Side chain choices in a nanobody against an archaeal Cys-tRNA synthase

The starting design is a 119-residue nanobody, modelled with its framework and its CDR2 and CDR3 loops resting against O-phospho-L-seryl-tRNA:Cys-tRNA synthase 1 from Archaeoglobus fulgidus. All structures and effects on binding described here are computed, not measured.

Target sequence: DFINIDPLQTGGKLTEEARQALLEWGDGYSVCDFCTTGRLDEIKTPPIHDFIHNQLPKFLGCDVARVTNGAREAKFAVMHSLAKKDAWVVMDENCHYSSYVAAERAGLNIALVPKTDYPDYAITPENFAQTIEETKKRGEVVLALITYPDGNYGNLPDVKKIAKVCSEYDVPLLVNGAYAIGRMPVSLKEIGADFIVGSGHKSMAASGPIGVMGMKEEWAEIVLRRSEKYKNKEVELLGCTARGATIITLMASFPHVRERIKRWDEEVEKARRFAAEMEKLGIKQLGDNPHNHDLMFFHAEVLYEISKKAKGGRFFLYRELKSRKIHGIKPGLTRYFKLSTYGLSDEEVDYVLNAFKEIIEKYS

Starting nanobody: EVQLVESGGGLVQPGGSLRLSCAASGFTFSSYEMSWVRQAPGKGLEWVAVISSSGSETDYVDSVKGRFTISRDNAKKSLYLQMNSLRAEDTAVYYCARDTGDYMGFDYRGQGTLVTVSS

Predicted complex (target, then binder):
């Protein structure tokens, strides 16, 4: 009986159907090469092969999809498939750490597209174009990556325009949609990009680690290339293509996830209302304005100044929120913090808003 | 591996002074802000002071302003807390903490050094 506002923990809550499926089908077993004989033949809601090869591509708006051991594996598979000696990846400054380490493992040089200054911290198509052009003077650019939205500010860059920029420079684009796929409508075809990646445990109501990857058919021969050394194995993917427990929860939650993305506008309006009320308290929402995602980043100078007076110092906010059963802001944060309203009722949003108001009033 | 080792604690009478030291290793000390955090018996953690990576900017909880001075020596990879005019309420275990600039909290801290202010 607590309210969780941690962005990492709002989109991965299992459905009752997924909990029951885990109990029924969650035995440890290998799932590989579409070998679904025996016990795996009894999985009917949907069969694993149908989910991966029919339902996922339709959901992602792409030609070919795979399930991976989290979004990091998917990003690495794309990067490593396209990597060449001394080549470059162009990626946004707001990206997740896993994009950096995937590029490092792939042996790619990294060129960062700069974010704009306070308060927006935006990734613009113009800066994307400039970075690609400058980087091409230094070496081959084999891939561009855009984070949509980023995990710091919740910004949703103009990925359609970015895709057009990348196309004009003959650079394929990977969209990292870890906080988008499963929360909001996303289509690779509508964006006009080449690859899309999502996180089941962040945004698709699944146990992790599990990721999804989608691409245009033209890239499948490269990214999903088959081994010359062993029959029917895809070289870039780690282990078998699916895992028992995690794929089971992803599949069981999938009907719910398809329906919930249709209500995305309600989640955006809820976030905007929350941010507007926080502004009245002197707590400024940074990033996109108007805001277009449930993940919000705040500059709360008022709370930092209180921390200089309060018992506990910078730990006062954590203590005050925890005492009200509001979890998700780490101990020691005051001046800057992020949170998510995803999946909260209007009553829960009001409760959290009132808590911030009461806390500020208590220490004024 | 990151290591922070505090020293200089002890028993002191009200009005007295102590100087705490923290030896840092396993990371580029000069690239990080550093803080002192304390925990009184039976109480939660309390932030005390922060110093910027260069040492040019400091900030304090109000209850210690004018009495405590945080400083650092980047060449010696050391953090200090000069505590003057000590009061009974300053009794706590004091920890040296690597500060992530109020974005991710404190990611490492030492085992602490006990300061007891008692007549």

Numbering is sequential along each chain, with no antibody scheme applied. The nanobody's framework residues V37, L45 and W47 gather around target F315, joined by F106 from CDR3. Binder D99 forms a salt bridge with target R314, while binder D59 and D62 hold target K308. Each candidate is built on the best design so far, the current lead, and compared with it.

What does Y103->W do in CDR3? Predicted binding is stronger. The tyrosine only grazes target L333, whereas the tryptophan lies against target N152, Y153, F297 and K338. Its larger ring system seems to reach a surface that tyrosine leaves unused. This candidate becomes the current lead.

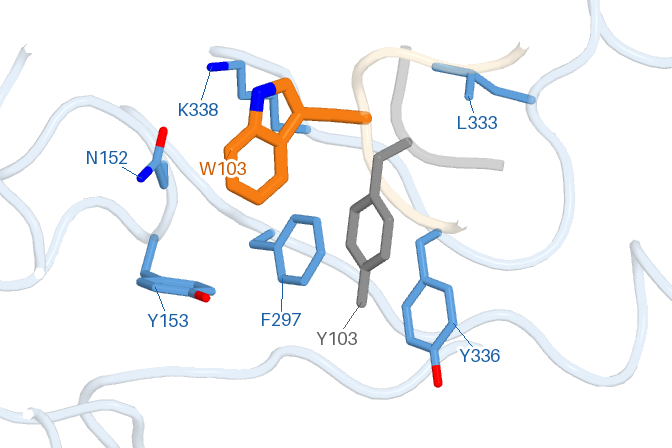
Y103->W near target N152, Y153, F297 and K338, with the old side chain gray, the new one orange and target residues blue. Dashes in these pictures mark polar contacts in a single prediction; only those that persist from model to model count as bonds in the text.

How does F106->Y, further along CDR3, compare? It is expected to reduce affinity sharply. The phenylalanine nestles against target R314, F315 and G332, but with tyrosine the nanobody cannot be placed reliably. The site may be poorly suited to an added hydroxyl, and F106 stays.

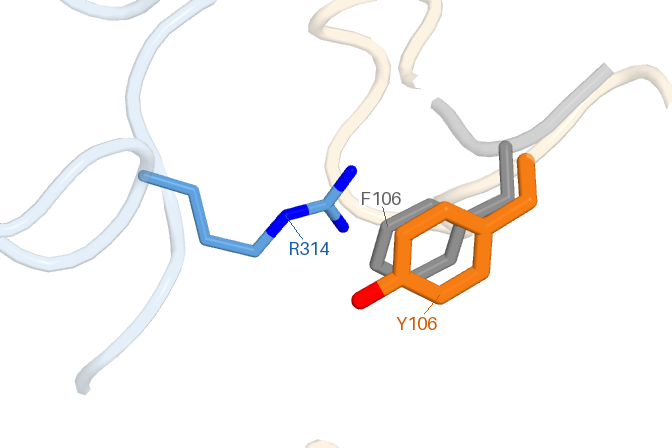
F106->Y, shown with target R314.

What follows from G101->N in the same loop? Predicted affinity is far lower. The glycine makes only glancing contact with target Y336, and the asparagine version has no dependable pose. Perhaps the loop needs glycine's small size or backbone freedom here. The lead keeps G101.

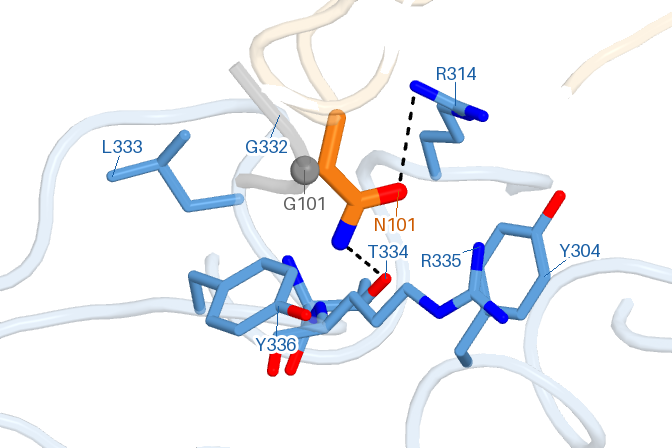
G101->N among target Y304, R314, L333 and Y336.

And if position 103 takes an acid, with W103->D? This is predicted to weaken binding greatly. The ring that covered target N152, Y153, F297 and K338 is gone, and the modelled arrangement becomes uncertain. Although a lysine belongs to that patch, broad contact appears to matter more than an opposite charge, so W103 remains.

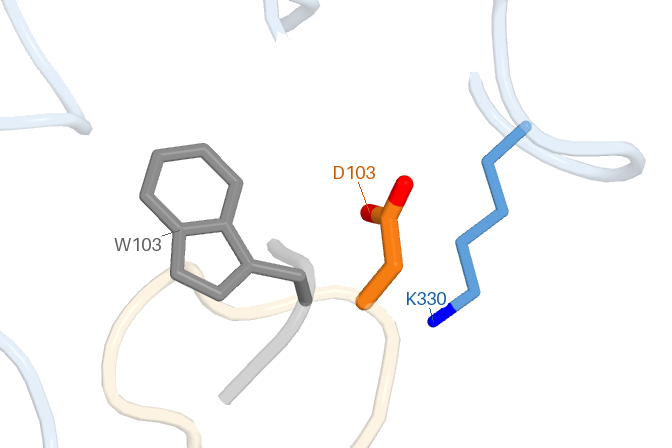
W103->D, shown with target K330.

Does V50->N in CDR2 make a difference? Predicted affinity is essentially unchanged. Valine brushes target Y304 and R314, and asparagine brushes only R314. Elsewhere, binder D102 gains contact with target F297 and Y336, and binder M104 with target K330. Meanwhile binder V37 and W47 lose their packing against target F315, as does binder F106 against target G332. These shifts may cancel out, and the lead is unchanged.

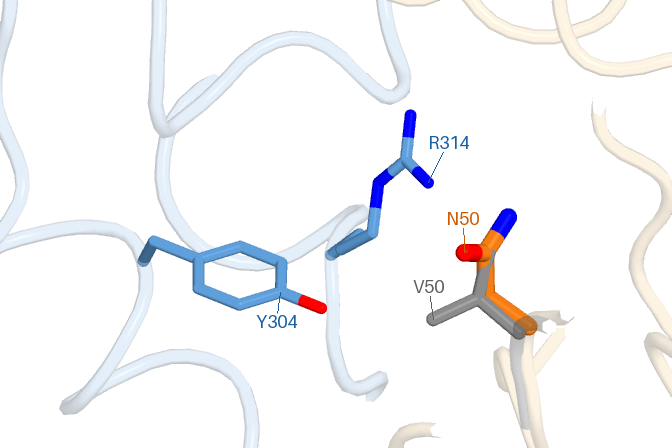
V50->N beside target Y304 and R314.

What about V50->T at the same spot? It is predicted to strengthen binding. Valine's faint contacts give way to a hydrogen bond with target R314. Threonine has nearly the shape of valine, with a hydroxyl in place of one methyl, which probably positions an oxygen for the arginine in a way asparagine does not. T50 joins W103 in the current lead.

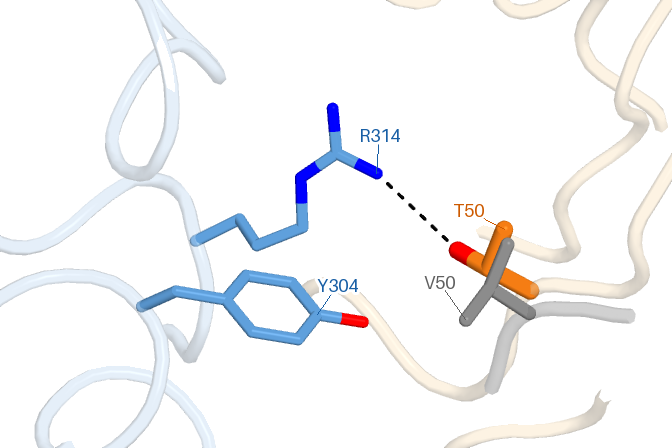
V50->T beside target Y304 and R314.

How does the new lead respond to F106->A in CDR3? Predicted binding is much weaker. Alanine removes the ring that rested against target R314, F315 and G332, and no trustworthy pose emerges. A methyl group presumably cannot replace that aromatic surface, and the substitution is dropped.

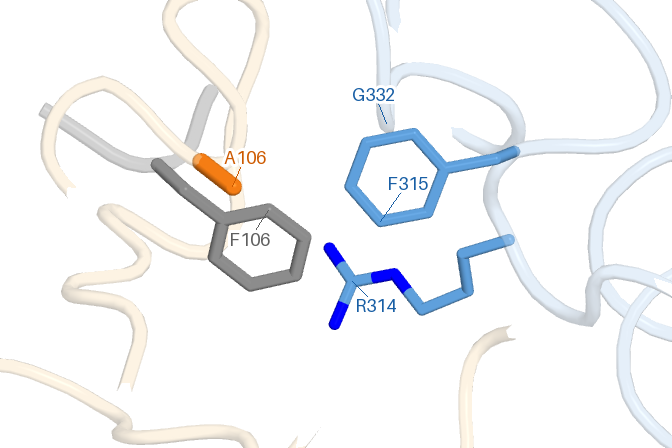
F106->A with target R314, F315 and G332.

What happens with S35->E in CDR1? It is predicted to diminish binding severely. The serine sits at the edge of contact with target R314, so an acid might seem a natural partner, yet this candidate cannot be positioned with confidence. That arginine already engages binder W47, T50, D99 and F106, possibly leaving no room for a long, charged side chain. S35 is retained.

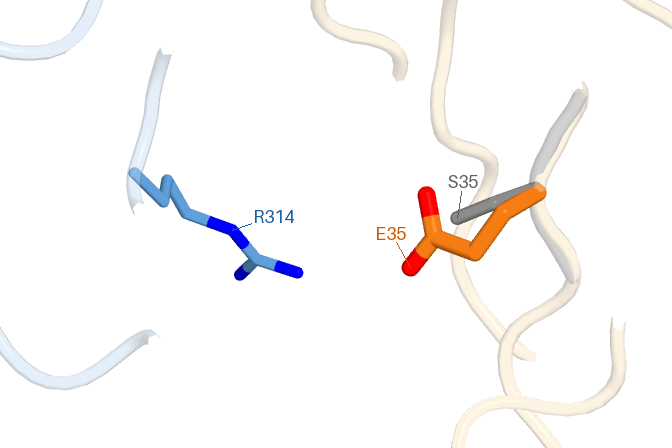
S35->E, shown with target R314.

How do D59->I in CDR2 and M104->F in CDR3 fare together? Predicted affinity is much lower, and neither is kept. The aspartate lies against target Y304 and K308, with a hydrogen bond to the first and a salt bridge to the second, while the methionine just skims target K330 and L333. The new complex is too uncertain to read. Isoleucine can make neither polar bond, which is a plausible cost, but the effects of the two substitutions cannot be separated.

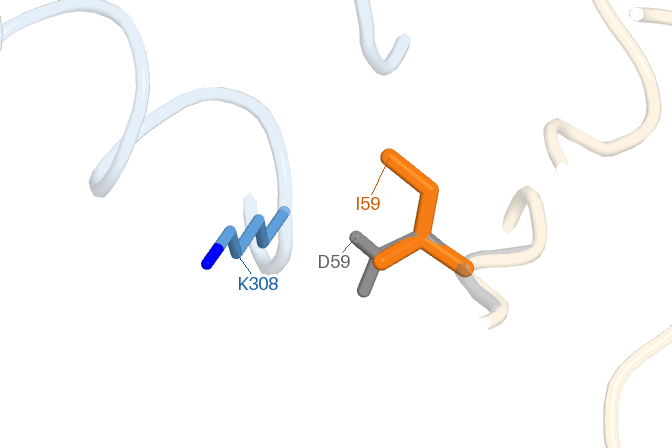
D59->I, shown with target K308.

What of a pair within CDR3, D102->S and M104->E? Together they are expected to enhance affinity. The aspartate at 102 only lightly touched target L333 and Y336, whereas serine settles against target F297. At 104, the loosely engaged methionine gives way to a glutamate that lies along target K330 and forms a salt bridge with it. The charge pairing is an appealing explanation, though either substitution could contribute. Both enter the current lead.

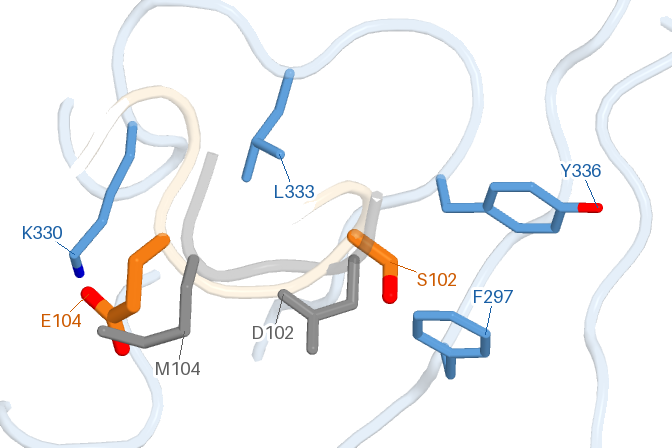
D102->S and M104->E with target F297, K330, L333 and Y336.

Where does S102->I take this design? Predicted binding is far weaker. Serine sits against target F297, but the isoleucine candidate has no convincing placement from which to read contacts. A side chain that branches so close to the backbone may fit this part of CDR3 badly. The lead keeps S102.

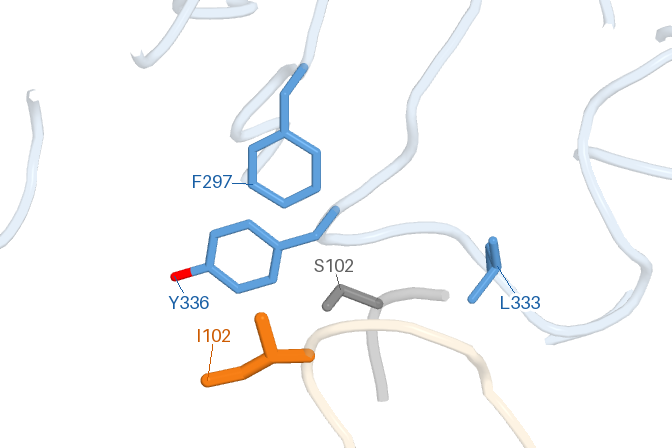
S102->I near target F297, L333 and Y336.

How does F106->Y behave now that the lead also carries T50, S102 and E104? Predicted affinity is again lower, though less drastically than before. This time the contacts can be read: tyrosine keeps phenylalanine's packing against target R314, F315 and G332, and adds a hydrogen bond to R314. Those contacts do not explain the loss, although stripping water from the hydroxyl might cost more than the bond returns. F106 stays.

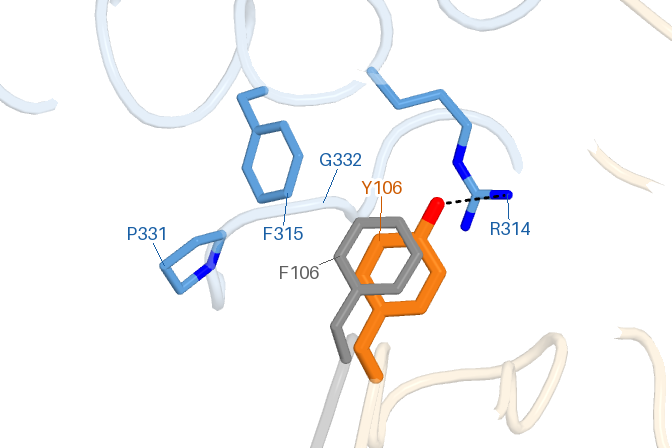
F106->Y among target R314, F315, P331 and G332.

What is the effect of E104->D, a shorter acid in CDR3? Predicted binding holds about level. Aspartate keeps the salt bridge to target K330 but not glutamate's packing against it. Binder D59 also loses its packing against target K308, and binder K43 comes near the like-charged target K311. The result suggests that charge matters more than length at 104. The lead continues with E104.

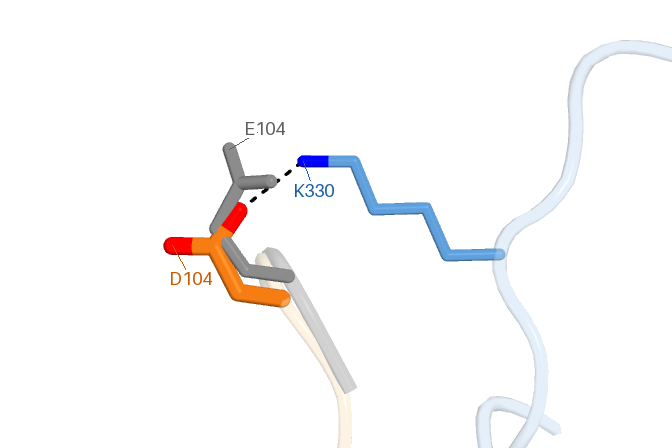
E104->D beside target K330.

And S102->M in the same loop? It is expected to leave affinity much as it is. Methionine keeps serine's contact with target F297 and also reaches target Y336, with no evident benefit. Tolerance of this long, unbranched side chain supports the idea that isoleucine's problem is shape more than size. S102 remains.

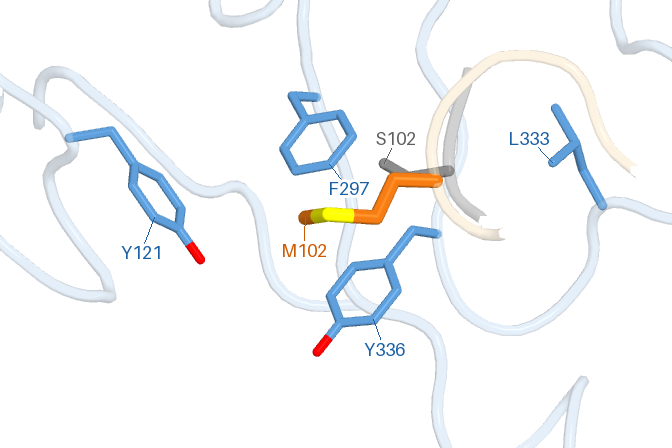
S102->M near target Y121, F297, L333 and Y336.

The best design overall carries V50->T, D102->S, Y103->W and M104->E. Its predicted binding is far stronger than that of the starting nanobody, and its interface is modelled with moderate confidence.

Final nanobody: EVQLVESGGGLVQPGGSLRLSCAASGFTFSSYEMSWVRQAPGKGLEWVATISSSGSETDYVDSVKGRFTISRDNAKKSLYLQMNSLRAEDTAVYYCARDTGSWEGFDYRGQGTLVTVSS

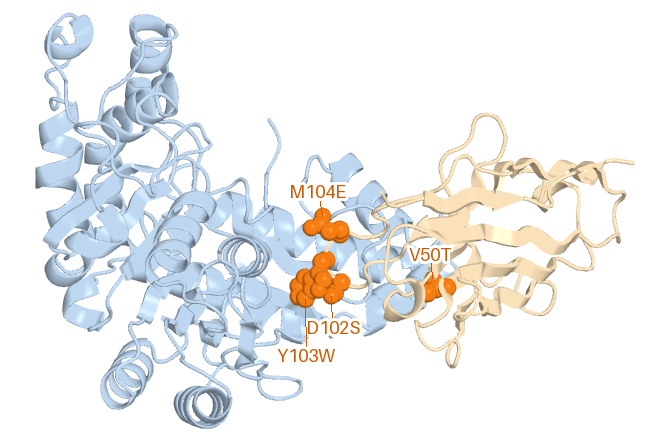
The whole final complex, with the target pale blue, the binder pale orange and the side chains that differ from the start as orange spheres.

The predictions favor a binder that surrounds target F315 with nonpolar side chains and offers polar partners to neighboring R314. Binder V37, L45, W47 and F106 do the first job, though only 106 is varied here, and there phenylalanine outranks both tyrosine and alanine. The second job falls to the binder's D99 salt bridge and a hydrogen bond from threonine at 50, where asparagine brings no gain over valine.

Around that center, the predictions favor tryptophan at binder position 103 to cover target N152, Y153, F297 and K338. They also favor designs with acids facing the target's lysines: aspartate at 59 for K308, and glutamate or aspartate at 104 for K330, although the evidence for needing either charge comes from paired substitutions. Serine or methionine suits binder position 102. The choices to avoid are isoleucine at 102, aspartate at 103, and enlarging the binder's G101 to asparagine or S35 to glutamate. On this target, a nearby positive charge is not enough to make an added acid favorable.